Designing a minibinder for a bacterial Smr domain-containing protein

The target is a bacterial Smr domain-containing protein, or possibly one domain of it, with the sequence: MKGASWESPEISPPSKILNIRKKRFEEAEDMLLNWLDDLDLHEIKKATVIHGKSGGVLREMTKKTLEKDKRVTDIKNHDEKGNASLGAMSFIMNSK

The starting binder has the sequence: METLEELIRRFDETAAEYLAAAEAHAAAEDPEERRRAFRRLVRADKRFFDARDDLLAYLERHGLDGPESERVEEAADRTIDPVNGDD

Co-folded model of the target and the binder:
Amino acid sequence: MKGASWESPEISPPSKILNIRKKRFEEAEDMLLNWLDDLDLHEIKKATVIHGKSGGVLREMTKKTLEKDKRVTDIKNHDEKGNASLGAMSFIMNSK
Amino acid sequence: METLEELIRRFDETAAEYLAAAEAHAAAEDPEERRRAFRRLVRADKRFFDARDDLLAYLERHGLDGPESERVEEAADRTIDPVNGDD
């Protein structure tokens, strides 16, 4: 059935999954920061970042960014299905 | 202004440094060494992606943005995958 065809992108909720694999560091960092603000705005509680395994620049950037954000808790090395993963981090977003 | 040969050389050199920096970061266990290795890796990331983008831009400006550009992107993926690899 048709939805609101004039709804702006700013009203649409973001995906619960962000994939930053293979992005340059600066681009991935910007994507993550903007996405966290979108999650907060839309009151999404559980989310997952897919950053890829070993080598680690995006993994370490993701870890540091999530740990620094006061809205973020319960960071786990889990994929979006809840399974342990070296290439993803899941967390809880505590919007105000 | 860089020639095509110089751009290819810079792409290859920055790819090698990116891989080396990633290996050093993964191997570092001392917190101070790991912080230094991470800073090295962030610099290498920027230099590699800049070199890739500069080479691709050159190919586009000179009408070589078909098979040659695809080869550059495939070579870049071979460098990126070990550093920020698949799950």
């Amino acid at each position: 059935m048709k939805g609101a065809s004039w709804e702006s992108p700013e009203i649409s909720p973001p995906s619960k999954i962000l994939n930053i694999r293979k992005k340059r560091f600066e681009e991935a960092e910007d994507m993550l920061l903007n996405w966290l603000d979108d999650l907060d705005l839309h009151e999404i509680k559980k989310a997952t970042v897919i950053h890829g395994k070993s080598g680690g620049v995006l993994r370490e950037m993701t870890k540091k960014t999530l740990e620094k954000d006061k809205r973020v808790t319960d960071i786990k090395n889990h994929d979006e299905k809840g399974n342990a993963s070296l290439g993803a981090m899941s967390f809880i977003m505590n919007s105000k | 202004m860089e020639t095509l040969e110089e751009l290819i050389r810079r792409f290859d050199e920055t790819a090698a440094e990116y891989l080396a920096a990633a290996e050093a970061h993964a191997a570092a266990e001392d917190p101070e060494e790991r912080r230094r290795a991470f800073r090295r890796l962030v610099r290498a990331d920027k230099r590699f992606f800049d070199a890739r983008d500069d080479l691709l831009a050159y190919l586009e400006r000179h009408g070589l943005d078909g098979p040659e550009s695809e080869r550059v992107e495939e070579a870049a993926d071979r460098t990126i995958d070990p550093v920020n690899g698949d799950d």

All structures and outcomes described here are model predictions, not experimental results.

1. Do the binder substitutions Arg34Tyr and Gly85Met compromise binding? Yes, binding is predicted to suffer badly. On the binder's second helix, Arg34 forms a salt bridge with target Glu60, whereas tyrosine offers an uncharged hydrogen bond and packing. In the tail loop, Gly85 makes a backbone hydrogen bond with target Lys53, which methionine only grazes. Binder Lys46 also ends up near target Arg24, a like charge. Any of these changes could contribute, and the starting design remains the baseline.

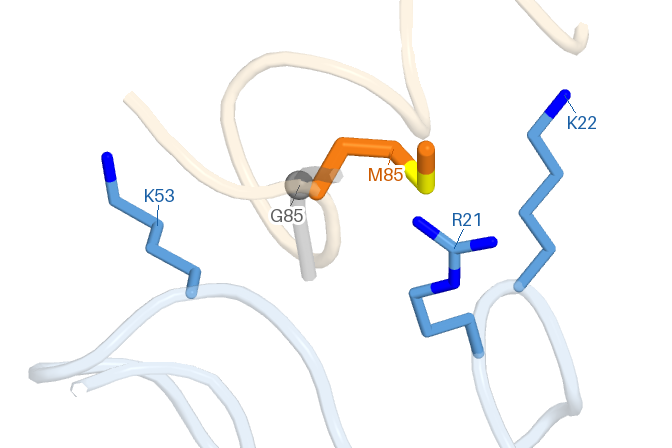
Gly85Met beside target Arg21, Lys22 and Lys53, with the old side chain in gray, the new one in orange and the target's residues in blue. Here and below, any dashes link polar atoms that lie close in one sampled model; a bond that most other predictions lack is treated as absent in the text.

2. How would you describe the impact of Asp45Asn and Phe49Leu on binding? Strongly negative, most likely. In the baseline's second helix, Asp45 rests on target Phe25 and hydrogen-bonds to its backbone, while Phe49 lies against target Arg24 and makes a backbone hydrogen bond with it. The mutant has no reliable modelled placement on the target. Leucine lacks the flat ring that suits an arginine neighbour, which may matter, but its effect cannot be separated from the asparagine's.

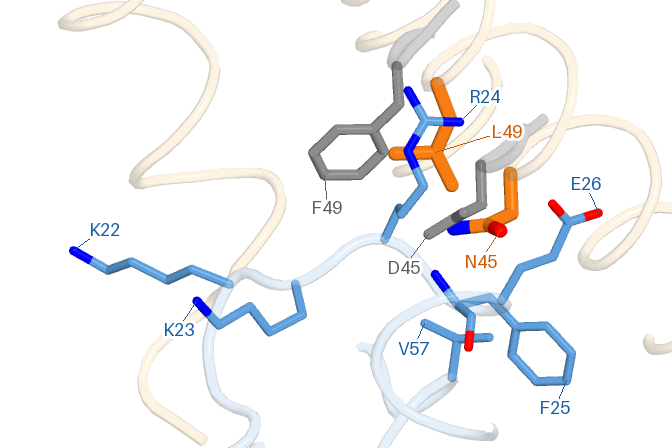
Asp45Asn and Phe49Leu laid onto the earlier design's pose, near target Lys23, Arg24 and Phe25.

3. What is your verdict on Tyr18Phe and His25Phe: a help, a hindrance, or neither? A help, by prediction. Both sit on the binder's first helix. Position 18 goes from brushing target Val57 to making no consistent contact, and position 25 trades a hydrogen bond with target Glu60 for packing against it. In the tail, binder Asp87 gains a hydrogen bond to the backbone of target Ser54, while binder Val83 loses one with target Gly56. A less polar helix face may suit this surface, though neither substitution can take the credit alone. Both enter the baseline.

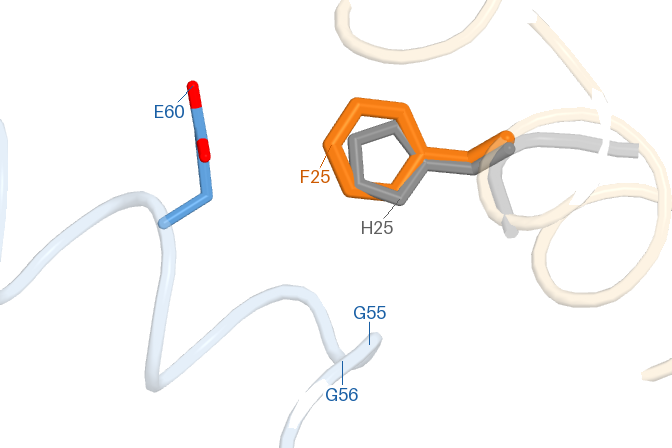
His25Phe beside target Gly55, Gly56 and Glu60.

4. Tell me if Phe25Leu and Pro82Glu compromise binding. Yes, severely, according to the prediction. Leucine at binder position 25 no longer holds the ring's contact with target Glu60, and glutamate in the tail gives up proline's faint touch on target Lys53. The hydrogen bonds from binder Gly85 and Asp87 to the backbone of target Lys53 and Ser54 also disappear. Shorter reach at position 25 or a floppier tail could be responsible.

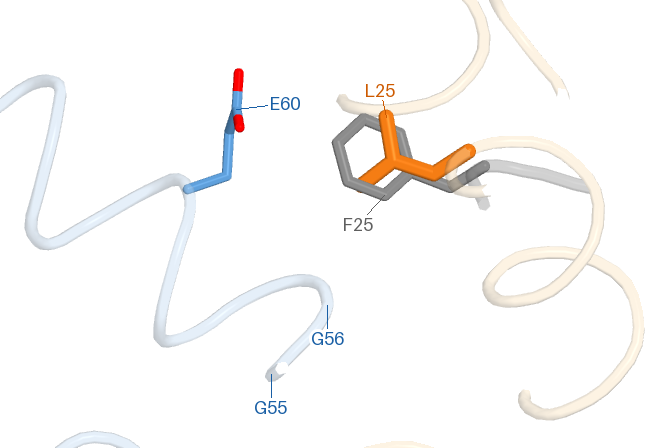
Phe25Leu beside target Gly55, Gly56 and Glu60.

5. How would you describe the impact of Ala22Gly and Gly85Tyr? Positive, most likely, and both are carried forward. On the binder's first helix, Ala22 has no lasting contact, while glycine just reaches target Gly55. Tyr85 replaces the backbone hydrogen bond to target Lys53 with a light touch on target Lys22. The binder shifts: its Asp77 takes over the salt bridge to target Lys22 from Asp81, which in turn takes target Arg21 from Asp86, and its Asn84 stops packing on target Leu58. The new residues do little directly, so the gain may come from this repositioning.

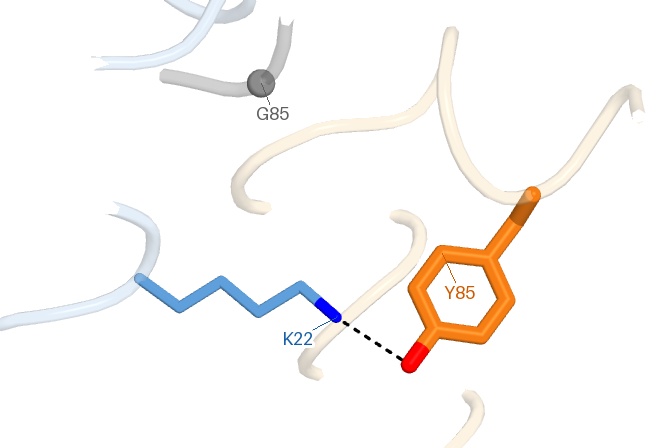
Gly85Tyr near target Lys22, with the old binder laid onto the new pose.

6. Is Phe49His a help, a hindrance, or neither? A major hindrance, as modelled. The baseline's Phe49 spreads across target Lys22, Lys23 and Arg24 and keeps its backbone hydrogen bond with Arg24. With histidine, no dependable complex emerges. Lysine and arginine have long hydrocarbon stems beneath their charges, and a smaller, more polar ring probably covers them poorly. This single substitution marks Phe49 as a likely anchor and could also account for the loss in mutant 2.

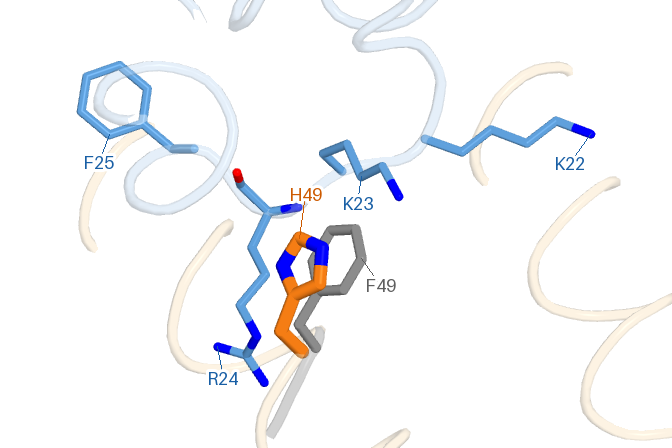
Phe49His laid onto the earlier design's pose, beside target Lys22, Lys23, Arg24 and Phe25.

7. Do Gly22Gln and Val42Ala compromise binding? Yes, the predicted loss is large. Glutamine at binder position 22 only skims target Gly55, just as glycine does. On the second helix, Val42 sits against target Phe25, and alanine fails to maintain that contact. Losing nonpolar cover for the target's ring is the more visible explanation, although a cost from the bulkier glutamine cannot be excluded.

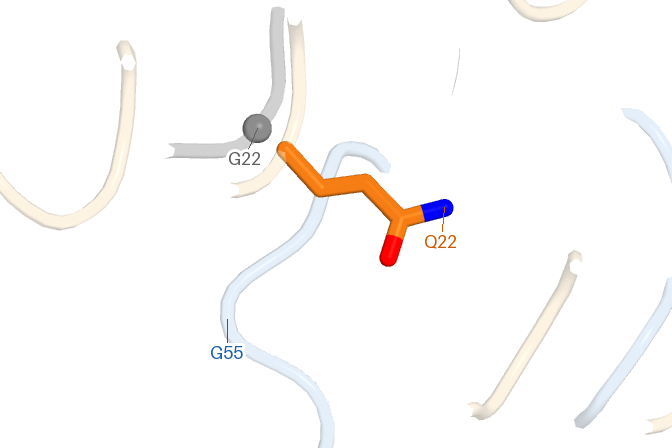
Gly22Gln next to target Gly55.

8. What impact do Phe38Arg and Ile80Tyr have on binding? A very negative one, most likely. Phe38, on the binder's second helix, lies against target Phe25, Val57 and Glu60; arginine keeps only Phe25 and forms a salt bridge with target Glu29. Ile80, on the third helix, packs against target Lys22 and makes a backbone hydrogen bond with target Ser54; tyrosine instead bonds to the backbone of target Lys23 and meets target Val57 and Leu58. The binder moves, bringing its own Phe25 onto target Phe25, Met61 and Lys64 and breaking Phe49's hydrogen bond with target Arg24. The new contacts apparently do not repay the loss of the original fit.

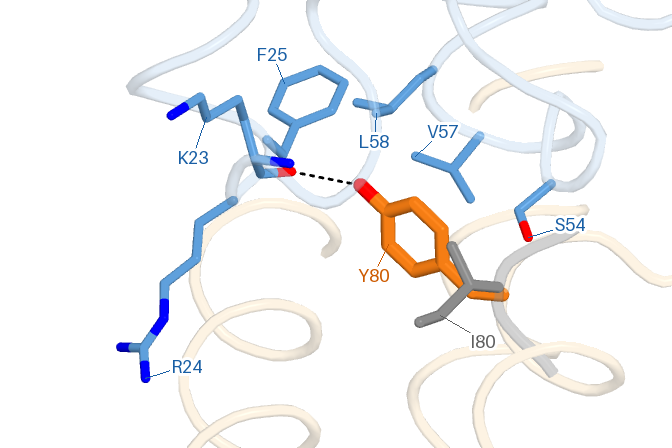
Ile80Tyr near target Lys23, Ser54, Val57 and Leu58, with the old binder laid onto the new pose.

9. Could you give me your verdict on Phe38Asn and Pro82Arg? A serious hindrance is predicted, and the mutant finds no convincing position on the target. Asparagine is small and polar, a poor replacement for a ring spanning target Phe25, Val57 and Glu60. Binder Pro82 has no regular contact to lose, so suspicion leans toward position 38, though proline may help shape the tail.

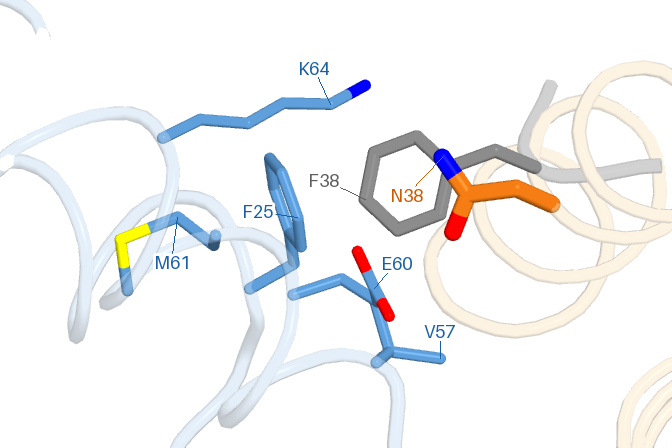
Phe38Asn among target Phe25, Val57, Glu60, Met61 and Lys64.

10. Tell me if Phe38Arg and Pro82Gln compromise binding. Yes, heavily in the prediction, which leaves the binder's placement unresolved. Arginine might seem a good partner for nearby target Glu60, but it also puts a charge where the ring covers nonpolar target Phe25 and Val57. Binder position 38 is the common thread with mutants 8 and 9, although the simultaneous loss of Pro82, which makes no firm contact, clouds the attribution.

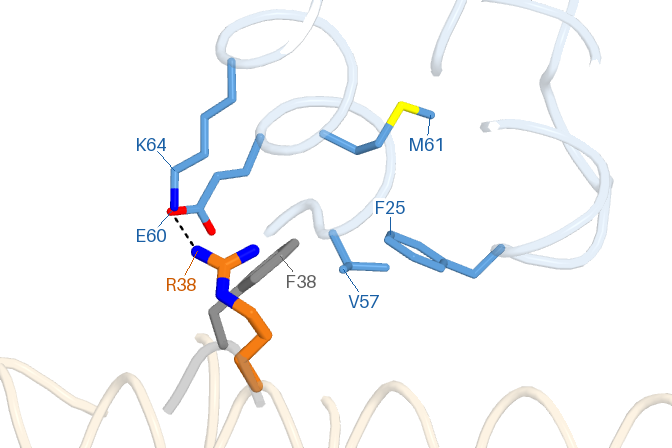
Phe38Arg among target Phe25, Val57, Glu60, Met61 and Lys64.

11. How would you describe the impact of Asp45Tyr? Positive, most likely, and it joins the baseline. Binder Asp45 touches target Phe25 and hydrogen-bonds to its backbone. Tyrosine bonds to the backbone of target Lys23 instead and packs against target Arg24, Phe25 and Val57, while binder Asp81 gains a hydrogen bond to the backbone of target Lys53. With only one substitution, the credit is clear. The ring probably fills a partly nonpolar space while its hydroxyl preserves a polar link.

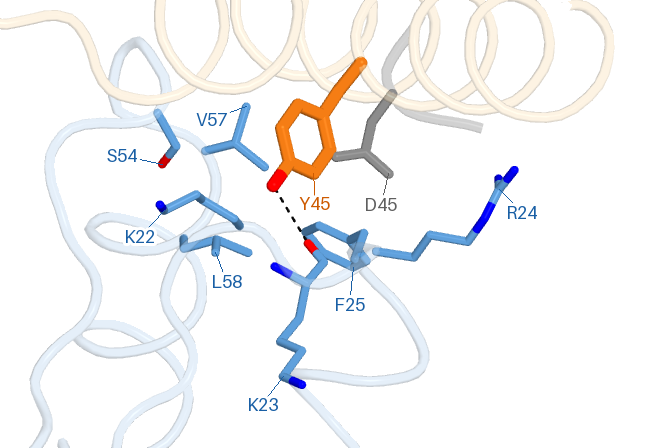
Asp45Tyr among target Lys23, Arg24, Phe25 and Val57.

12. Are Arg34Asp and Phe38Leu a help, a hindrance, or neither? A substantial hindrance, by prediction, with no trustworthy bound arrangement. In this baseline, binder Arg34 only brushes target Glu60, while Phe38 packs against target Val57 and Glu60. Aspartate could bring a repelling charge near the glutamate, and leucine, though nonpolar, may cover less than the ring. Either or both could explain the result.

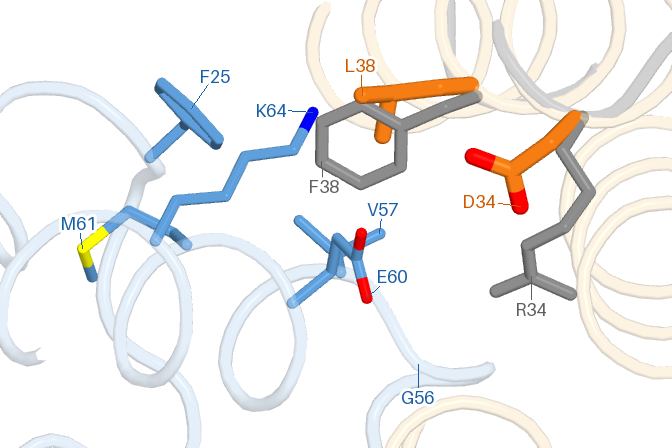
Arg34Asp and Phe38Leu laid onto the earlier design's pose, near target Phe25, Val57 and Glu60.

13. Do Leu41Ile and Tyr45Ser compromise binding? Yes, a steep drop is predicted, and the mutant cannot be placed with confidence. In the baseline, binder Leu41 and Tyr45 both meet target Val57, a helical turn apart. Isoleucine keeps leucine's size and greasiness. Serine keeps a hydroxyl but lacks the length to reproduce tyrosine's bond to target Lys23 or its packing on target Arg24 and Phe25, making it the likelier cause.

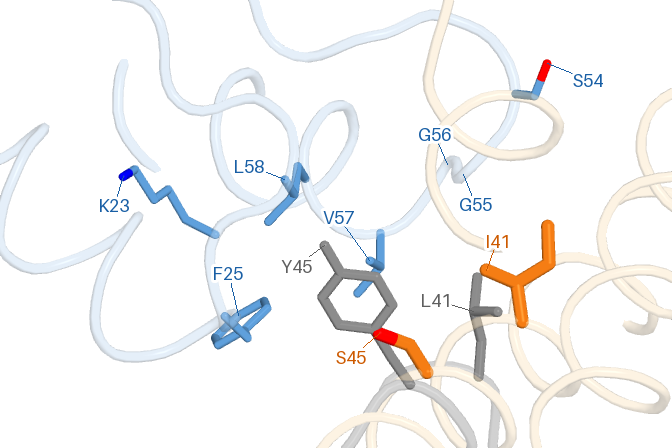
Leu41Ile and Tyr45Ser near target Lys23, Phe25 and Val57.

14. How would you describe the impact of Tyr85Val? Negligible, most likely, so the baseline keeps tyrosine. That tail residue now only grazes target Lys53, and valine makes no persistent contact. The ring seems dispensable, which suggests that the gain in mutant 5 does not rest on aromatic packing at binder position 85.

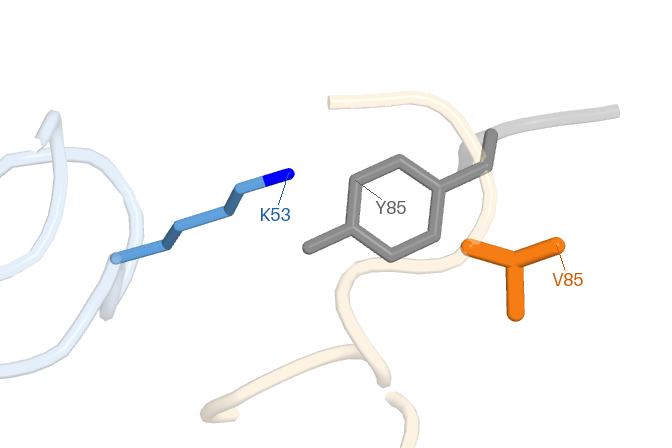
Tyr85Val near target Lys53.

15. What is your verdict on Asp81Tyr? A hindrance, as computed. Just past the binder's third helix, Asp81 forms a salt bridge with target Arg21, leans on target Lys22 and hydrogen-bonds to the backbone of target Lys53. Tyrosine packs against target Arg21, Lys22, Gly52 and Ser54 and bonds to the backbone of Lys22, but the salt bridge is gone and binder Ile80 loses its contact with target Lys22. At this positively charged edge, an acid appears to be worth more than broader packing.

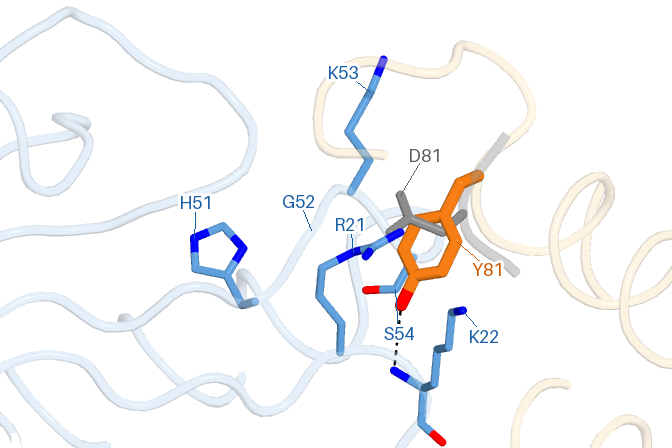
Asp81Tyr among target Arg21, Lys22, Gly52, Lys53 and Ser54.

16. Tell me if Tyr45Leu and Pro82Asn compromise binding. Yes, they are expected to weaken it greatly, and no well-defined complex results. Leucine has neither the hydroxyl to bond with target Lys23 nor the broad ring to span target Arg24, Phe25 and Val57. Binder Pro82 has only a slight contact with target Lys53. Losing the tyrosine is the more obvious cost, but a change in the tail's shape may add to it.

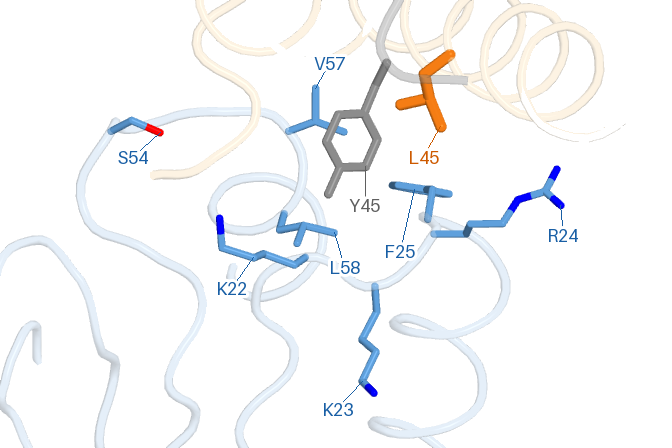
Tyr45Leu among target Lys23, Arg24, Phe25 and Val57.

17. What impact does Leu41Ile have on its own? A negligible one, most likely, and the baseline keeps leucine. Isoleucine preserves the binder's packing on target Val57 and also reaches target Gly55, with no evident benefit. The site seems to accept either shape, which points to Tyr45Ser as the main source of the loss in mutant 13.

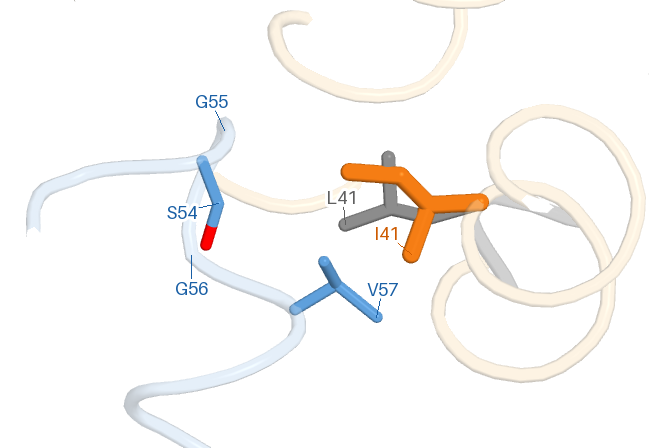
Leu41Ile beside target Gly55 and Val57.

The best design overall is mutant 11, which carries Tyr18Phe, Ala22Gly, His25Phe, Asp45Tyr and Gly85Tyr. It is predicted to bind far better than the starting binder, with a confidently modelled interface.

Its sequence is: METLEELIRRFDETAAEFLAAGEAFAAAEDPEERRRAFRRLVRAYKRFFDARDDLLAYLERHGLDGPESERVEEAADRTIDPVNYDD

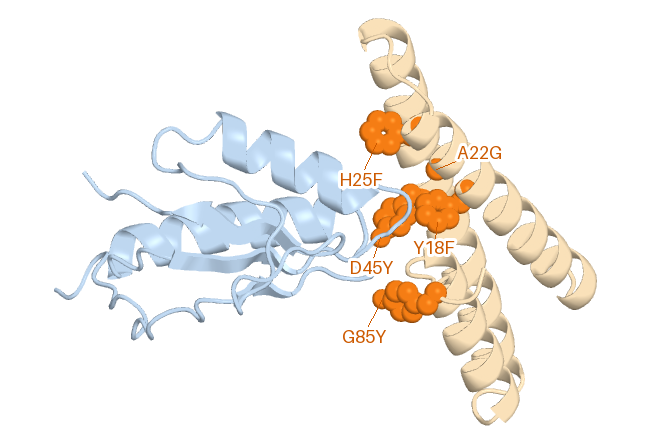
The whole final complex, with the target in pale blue, the binder in pale orange and the side chains that differ from the start as orange spheres.

The predictions favor a binder whose second helix covers target Phe25, Val57 and the stems of Lys22 through Arg24 with aromatic and aliphatic side chains. The firmest evidence is for phenylalanine at binder position 49 and tyrosine at 45, which combines packing with a bond to the target's backbone. Phenylalanine at 38 and valine at 42 also look important, though they are only changed alongside other residues. Position 41 takes leucine or isoleucine. From the first helix, binder Phe18 and Phe25 rest on target Ser54 and Glu60 respectively, and from the third, Ile80 meets target Lys22 and Ser54.

Around that core, the models favor acids facing the target's basic loop: binder Asp50 and Asp53 pair with target Arg24, Asp77 with target Lys22, and Asp81 with target Arg21. Only the last is tested directly. Binder position 85 accepts tyrosine or valine, while every mutant lacking Pro82 fares poorly, always with a second substitution present. The predictions argue against shrinking the core rings, replacing them with polar or charged residues, or giving up the Asp81 salt bridge for more bulk.